Engineer: The target is Toluene-4-monooxygenase system protein B, from Actinomycetes.

Target sequence: MALLPLTALFEGDVLELLIPVDDADSVETVTAAIAHHVVGHRVAHRDAPIRLRHNGNVLDPHATIGASGVGPLDHVEAFYD

Starting nanobody, numbered sequentially along the chain: QVQLVETGGGLVQAGGSLRLSCAASGRSISDFFMAWFRQAPGTEREFVALITILRRTFYADSVKGRFVISRDNDKNMAYLQMNSLKSEDTAIYYCGAIEARYLGGGVYALGERYWGQGTQVTVSS

Co-folded model of the target and the binder:
């Protein structure tokens, strides 16, 4: 189990987050954790899936974040698909 | 609003140790994550270590087990203890201060970031 600190911005939010995740967490788990702090506060809920991108590439929600090429303090963006 | 000055760099033999210091002024570091990054010639700046406001630490895989980040809020200082140095550790080391506000659940909202001018570390074989 290795902790991976990420910076994250939800598309439409003004507040960048630092979020420590387990590198074994799925991309979808990480995405949900980001959304928890944003949706319903600074970004409106939409009835659409939320995805995560890293360096312009949309990540597979079922892959682990550690296997997705995301390193410590890398920036990820969450967005409604 | 925050000034950072790194000291403690220099020339050291492989296998040796150095301790870097980062003196902050302008504001207390109690509201800041403290971090170290490094940059070797011809490369991008690389994450080395981070210590949160609550003293949780994170390290790059390349330095884990060899480097130790710490902070002393009373002295407004952060430190990087570097042990078992290797030639690939040769770089300019930068101290960073990252304003942060705790949101709960281990998550922080980030604010302004400040960087020092850097200190050279050279590891000879």
């Amino acid at each position: 189990m290795a902790l991976l600190p990420l910076t994250a911005l939800f598309e439409g939010d003004v507040l960048e987050l630092l979020i420590p995740v387990d590198d074994a967490d799925s991309v979808e788990t990480v995405t949900a954790a980001i959304a928890h702090h944003v949706v319903g506060h600074r970004v409106a809920h939409r009835d659409a899936p939320i995805r995560l991108r890293h360096n312009g590439n949309v990540l597979d929600p079922h892959a682990t974040i550690g296997a997705s090429g995301v390193g410590p303090l890398d920036h990820v963006e969450a967005f409604y698909d | 609003q925050v000034q950072l000055v790194e000291t403690g760099g220099g020339l050291v033999q492989a296998g040796g140790s150095l301790r870097l210091s980062c003196a902050a002024s302008g504001r207390s570091i109690s509201d800041f994550f403290m971090a170290w990054f490094r940059q070797a010639p011809g490369t991008e700046r690389e994450f080395v270590a981070l210590i949160t406001i609550l003293r949780r630490t994170f390290y790059a895989d390349s330095v884990k087990g060899r480097f130790v980040i710490s902070r002393d809020n009373d002295k407004n200082m952060a430190y990087l203890q570097m042990n078992s140095l290797k030639s690939e550790d040769t770089a300019i080391y930068y101290c960073g201060a990252i304003e942060a506000r705790y949101l709960g659940g281990g998550v922080y909202a980030l604010g302004e970031r400040y960087w020092g001018q850097g200190t050279q570390v050279t590891v000879s074989s």

Analyst: All structures and binding effects here are computed estimates that experiments would have to confirm.

Engineer: Binder Leu110, in CDR3, packs against target Thr7, Glu16, Leu17 and Leu18, with a backbone hydrogen bond to Glu16. Is binding better after Leu110→Tyr?

Analyst: No, it's predicted to be worse. Tyrosine keeps the hydrogen bond but loses Leu17, although binder Leu50 and Ile98 now reach target Leu73. The ring may be too bulky here.

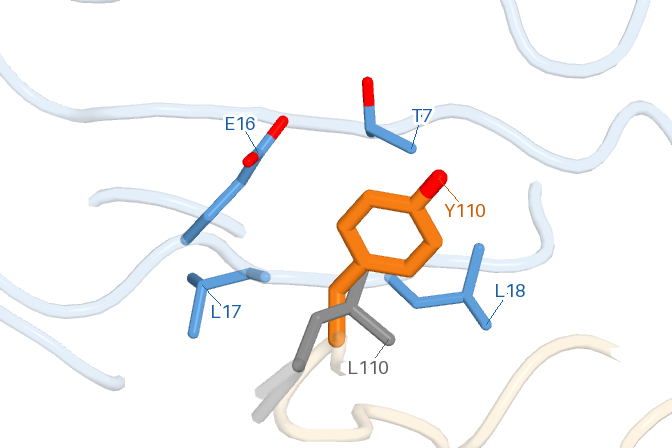
Leu110→Tyr beside target Thr7, Glu16, Leu17 and Leu18, with the old side chain gray, the new one orange and target residues blue. In every panel, a dashed line is a polar contact in that particular model; a bond that most other predictions lack is treated as absent in the text.

Engineer: Is Leu110→Val, replacing that same leucine, a favourable change?

Analyst: Yes, the prediction is favourable, and this becomes the running best. Valine gives up Thr7 but keeps the other contacts, while binder Leu50 gains target Pro5 and Leu73. A short, branched side chain suits extended backbone and may let the surfaces settle closer.

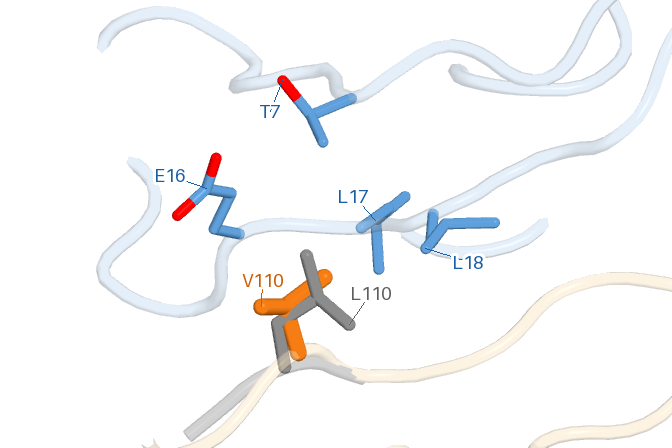
Leu110→Val with target Thr7, Glu16, Leu17 and Leu18.

Engineer: Binder Tyr108, in CDR3, hydrogen-bonds backbone to backbone with target Leu18. Is binding lost with Tyr108→Leu?

Analyst: Yes, predicted binding declines. Leucine keeps the bond and packs against Leu18, and binder Val110 reaches target Thr7. But binder Phe58 loses target Pro20 and binder Val107 loses target Ile19, suggesting a shifted fit.

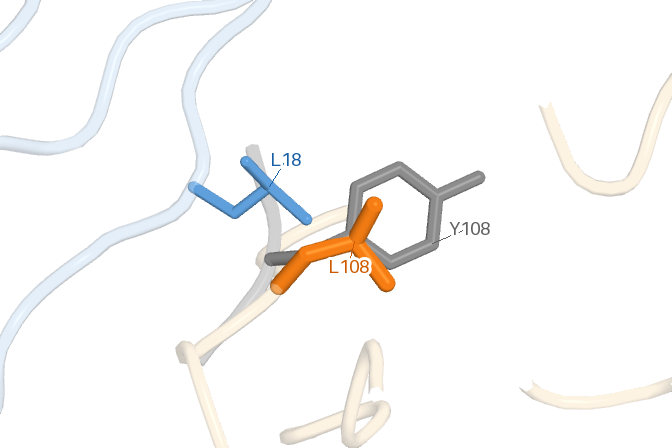
Tyr108→Leu with target Leu18.

Engineer: Binder Phe58, in CDR2, rests on target Leu3, Pro5 and Pro20. How does binding shift, if at all, with Phe58→Trp?

Analyst: It hardly shifts in the model, so phenylalanine stays. Tryptophan covers the same residues, and its larger ring apparently adds nothing useful.

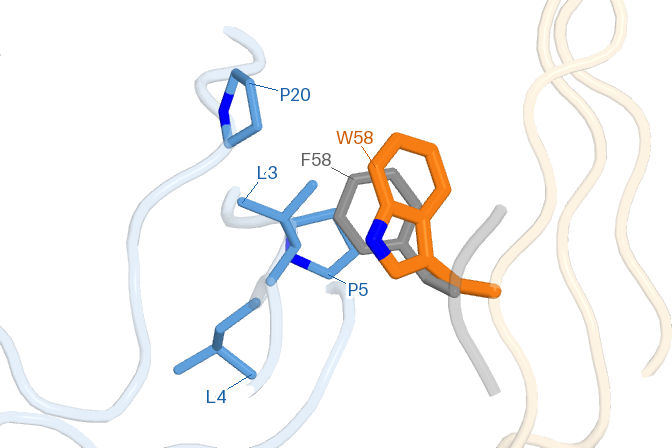
Phe58→Trp with target Leu3, Leu4, Pro5 and Pro20.

Engineer: Binder Gly105, in CDR3, has no steady target contact. Should Gly105→Ser be avoided?

Analyst: Not necessarily; it's predicted to be neutral, though it isn't kept. Serine only grazes the target's helical His37, probably too lightly to matter.

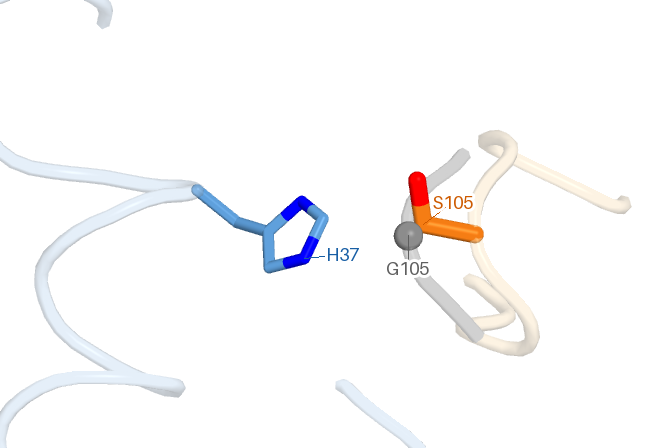
Gly105→Ser with target His37.

Engineer: Back at binder Tyr108, backbone-bonded to target Leu18, would Tyr108→Ile be preferred over the running best?

Analyst: No, the running best is expected to bind better. Like leucine, isoleucine keeps the bond and packs on Leu18 while the contacts with target Ile19 and Pro20 disappear. A branched chain seems a poor stand-in for the flat ring.

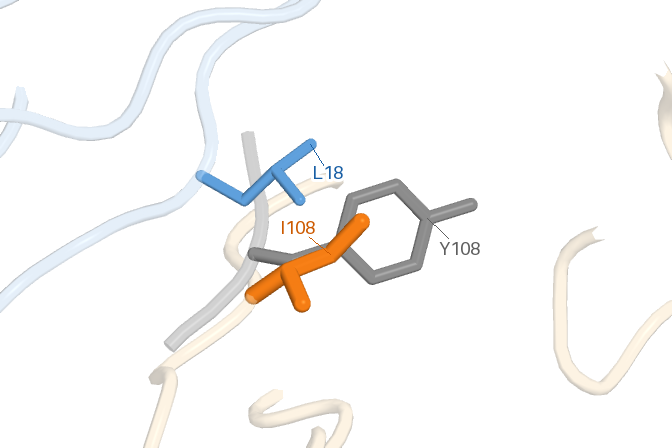
Tyr108→Ile with target Leu18.

Engineer: Binder Phe33, in CDR1, packs on target Leu18. Does binding improve after Phe33→Pro?

Analyst: No, it's modelled as worse. Proline still touches Leu18, and binder Tyr108 now packs there too, so the contacts don't explain the drop. Proline's rigid backbone and missing amide hydrogen may disturb the end of CDR1.

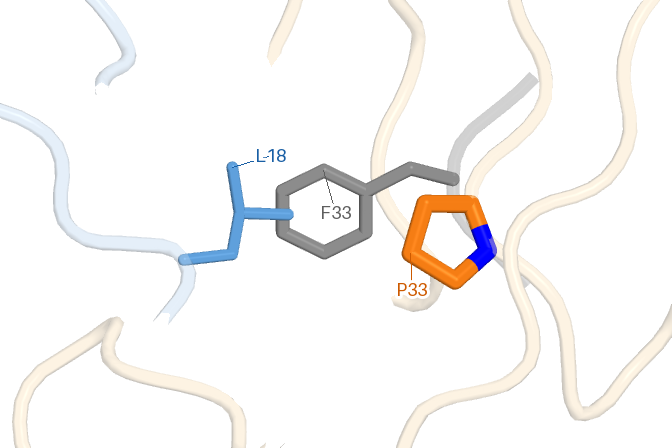
Phe33→Pro with target Leu18.

Engineer: Is Tyr108→His, at the binder residue that bonds to target Leu18's backbone, favourable?

Analyst: It's predicted to be neither favourable nor harmful, and tyrosine stays. Histidine keeps the bond and offers another flat ring. Binder Phe58 loses target Pro20 here too, so that loss alone can't explain the leucine and isoleucine results.

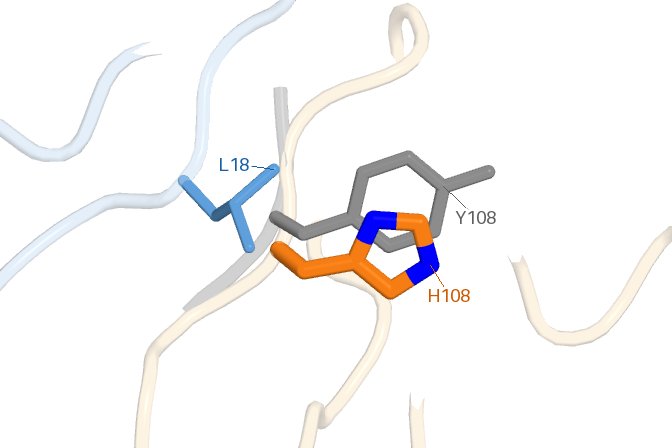
Tyr108→His with target Leu18.

Engineer: Does Tyr108→Phe, at the same backbone-bonded position, cost any binding?

Analyst: No, predicted binding is preserved, with no gain to carry forward. The bond and surrounding contacts are unchanged, so tyrosine's hydroxyl looks dispensable.

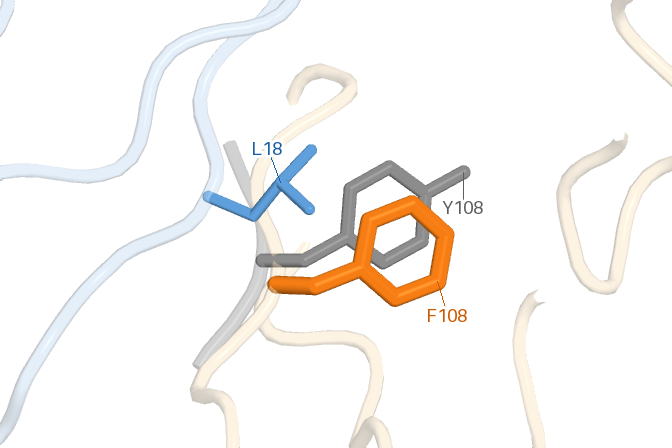
Tyr108→Phe with target Leu18.

Engineer: How does binding shift when Tyr108→Arg puts a charge beside that bond?

Analyst: It shifts downward in the prediction. Arginine keeps the bond and packs on target Leu18, and binder Val110 gains target Thr7. However, the binder's framework residues Phe37 and Phe47 lose target Leu73, and Phe58 loses target Pro20. A long, charged chain may unsettle this largely nonpolar interface.

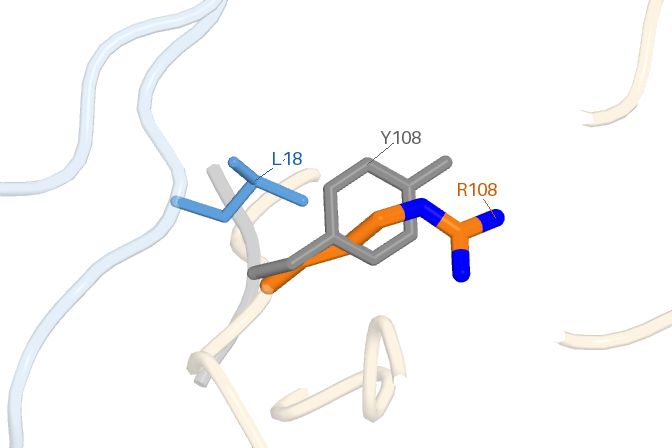
Tyr108→Arg with target Leu18.

Engineer: Should Tyr108→Met, an uncharged replacement for the same tyrosine, be avoided?

Analyst: Yes, computed binding drops. The bond persists and target Thr7 is gained, but binder Phe47 loses target Leu73 and Phe58 loses target Pro20. Every non-aromatic replacement tried here packs on Leu18 yet fares worse, suggesting that a ring helps hold the loop in position.

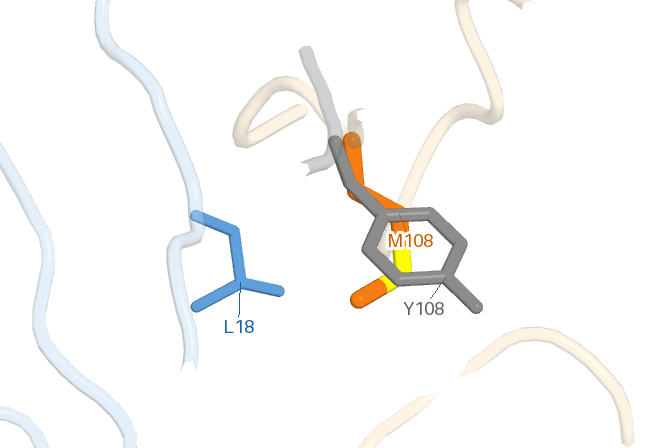
Tyr108→Met with target Leu18.

Engineer: Binder Val107, in CDR3, sits against target Leu17, Ile19 and His37. Would Val107→Ile be preferred over the running best?

Analyst: No, neither is predicted to bind better, so valine stays. Isoleucine meets the same residues between strand and helix, where its extra carbon seems tolerated but unneeded.

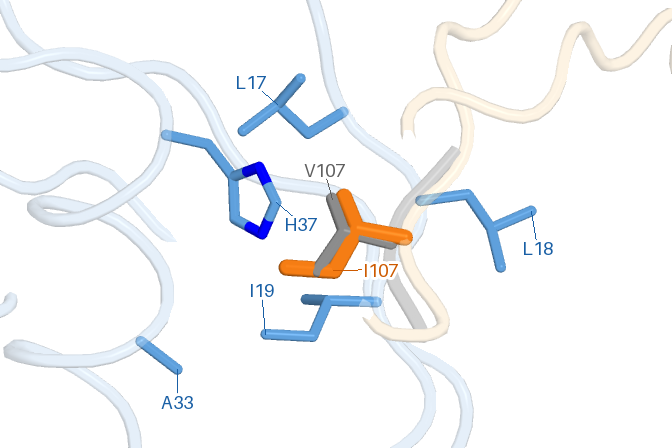
Val107→Ile with target Leu17, Leu18, Ile19, Ala33 and His37.

Engineer: Binder Gly104, in CDR3, only brushes target His37. Is binding better after Gly104→Ala?

Analyst: Better, yes, by the prediction, and it joins Val110 in the running best. Alanine still only brushes His37, while binder Ile98 gains target Leu73. The benefit may be indirect, since alanine restricts backbone freedom and could steady the loop.

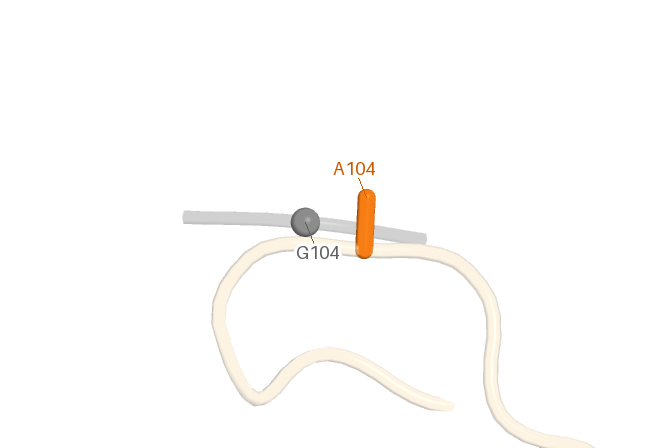
Gly104→Ala, with no target residue near enough to be drawn.

Engineer: In this running best, binder Ala109 of CDR3 lightly touches target Glu16. Is Ala109→Lys favourable?

Analyst: No, it's predicted to be unfavourable. Lysine packs against target Leu15 and forms no salt bridge with Glu16. Its charge may be held beside a nonpolar residue without compensation.

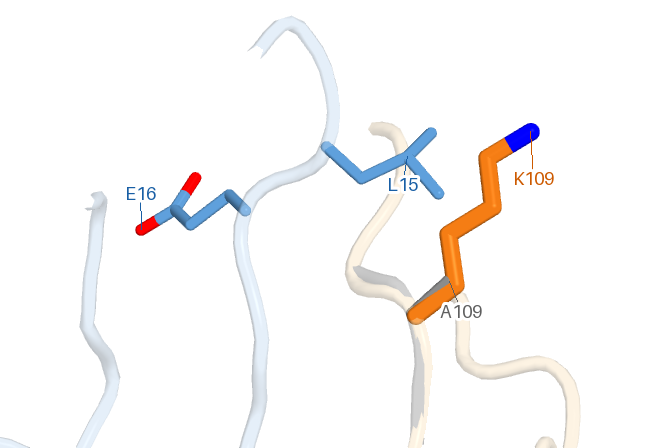
Ala109→Lys with target Leu15 and Glu16.

Engineer: Binder Tyr108 still bonds to target Leu18's backbone. With Ala104 in place, is binding lost with Tyr108→Phe?

Analyst: No, it's again preserved in the model, and tyrosine remains. The bond holds, and binder Ile98 leaves target Leu73 without evident cost, so that contact is a doubtful explanation for Ala104's benefit.

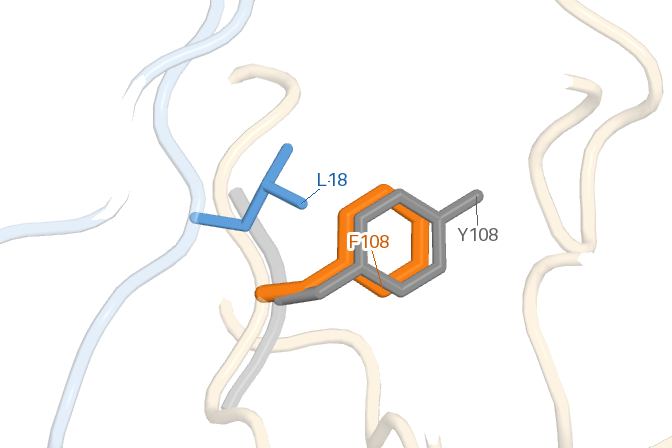
Tyr108→Phe in the Ala104 design, with target Leu18.

Engineer: Binder Arg56, in CDR2, makes glancing contact with target Leu3. Does binding shift with Arg56→Lys?

Analyst: No real shift is predicted, and arginine stays. Lysine is just as peripheral, and binder Ile98 again leaves target Leu73. Either positive side chain seems acceptable at this edge.

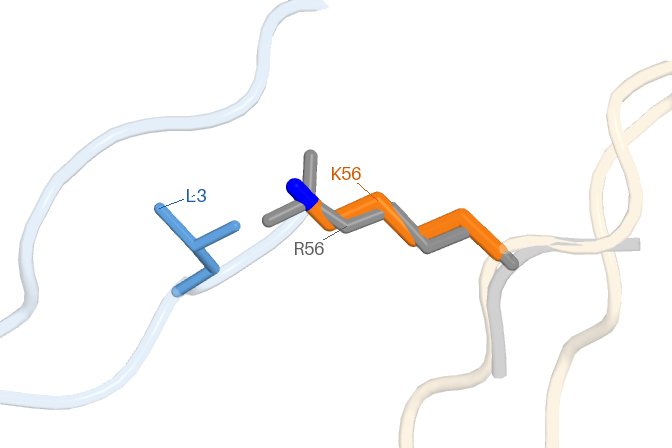
Arg56→Lys with target Leu3.

Engineer: Binder Phe58 now rests on target Leu3 and Pro5. Should Phe58→Leu be avoided?

Analyst: Not necessarily; the computed effect is neutral, and phenylalanine is retained. Leucine keeps Pro5 and trades Leu3 for target Pro72. Together with the tryptophan candidate, this suggests that nonpolar coverage matters more here than exact shape.

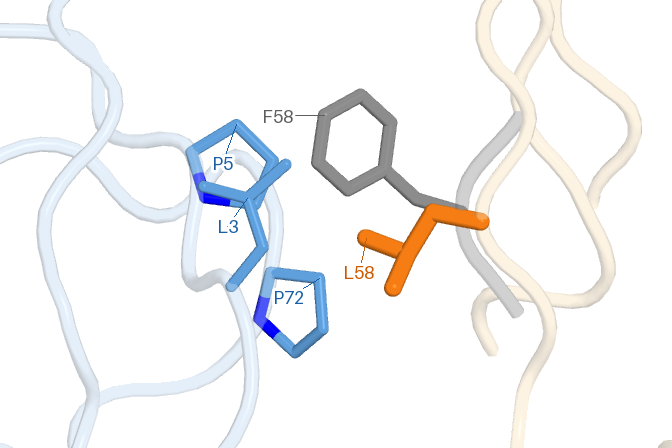
Phe58→Leu with target Leu3, Pro5 and Pro72.

Engineer: Binder Leu50, in CDR2, packs against target Pro5 and Leu73. Would Leu50→Trp be preferred over the running best?

Analyst: No, the running best is predicted to bind better. Tryptophan keeps those contacts and adds target Leu18, but its bulk probably crowds the interface.

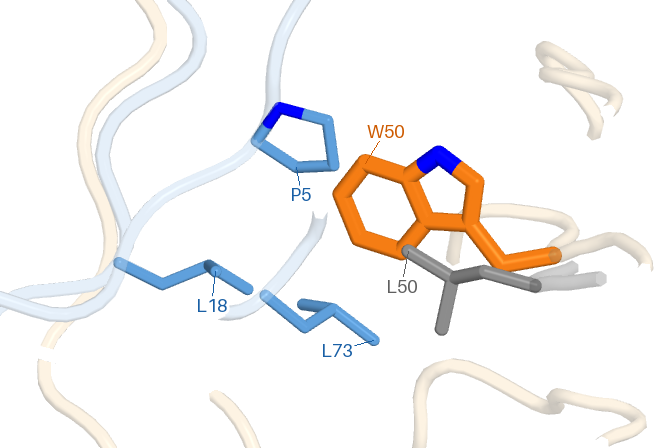
Leu50→Trp with target Pro5, Leu18 and Leu73.

Engineer: Binder Phe33 still lies against target Leu18. Is binding better after Phe33→Ile?

Analyst: Yes, far better in the prediction, and it's kept. Isoleucine packs on Leu18, while binder Leu50 loses target Pro5 and Ile98 loses target Leu73, so the contacts don't explain so large a gain. It may fit Leu18 more snugly than the ring does, without proline's backbone constraints.

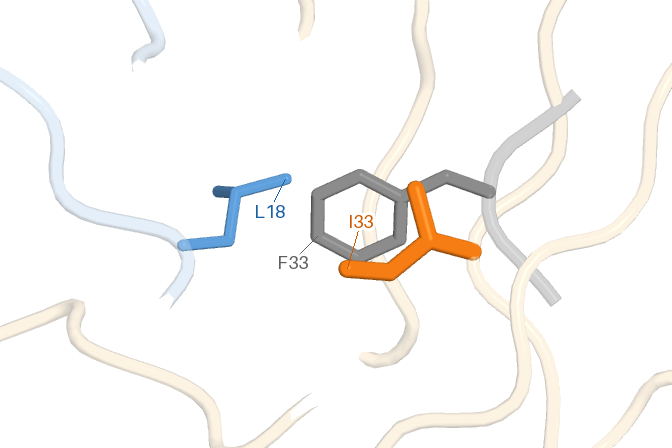
Phe33→Ile with target Leu18.

Engineer: Which design is best overall?

Analyst: The one with Phe33→Ile + Gly104→Ala + Leu110→Val. It's predicted to bind far better than the starting nanobody, with a confidently modelled interface.

Final sequence: QVQLVETGGGLVQAGGSLRLSCAASGRSISDFIMAWFRQAPGTEREFVALITILRRTFYADSVKGRFVISRDNDKNMAYLQMNSLKSEDTAIYYCGAIEARYLAGGVYAVGERYWGQGTQVTVSS

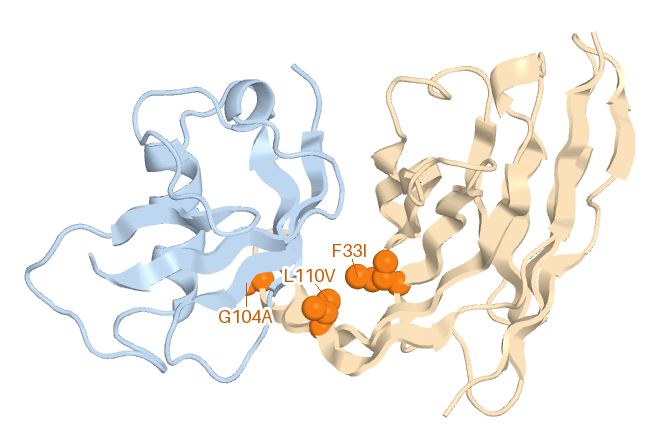
The final complex, with the target pale blue, the binder pale orange and side chains that differ from the start as orange spheres.

Engineer: What does this target want from a binder?

Analyst: The predictions favour a mostly nonpolar surface anchored by CDR3. Binder residues 108 and 110 make backbone hydrogen bonds to target Leu18 and Glu16, and binder Arg113 forms a salt bridge with Glu16. Compact side chains do best around them: valine at 110, isoleucine at 33 against target Leu18, valine or isoleucine at 107 against target Leu17, Ile19 and His37, and alanine at 104 and 109. Position 108 prefers an aromatic ring.

Binder Phe37, Phe47 and Leu50 cover target Leu73, with Phe47 also on Pro72. Position 58, over target Leu3, Pro5 and Pro20, accepts phenylalanine, tryptophan or leucine.

The predictions argue against large rings at binder positions 50 and 110, proline at 33, lysine at 109, and aliphatic chains or arginine at 108. Fit appears to matter more than extra contacts, since several mutations touch more of the target yet are expected to bind worse.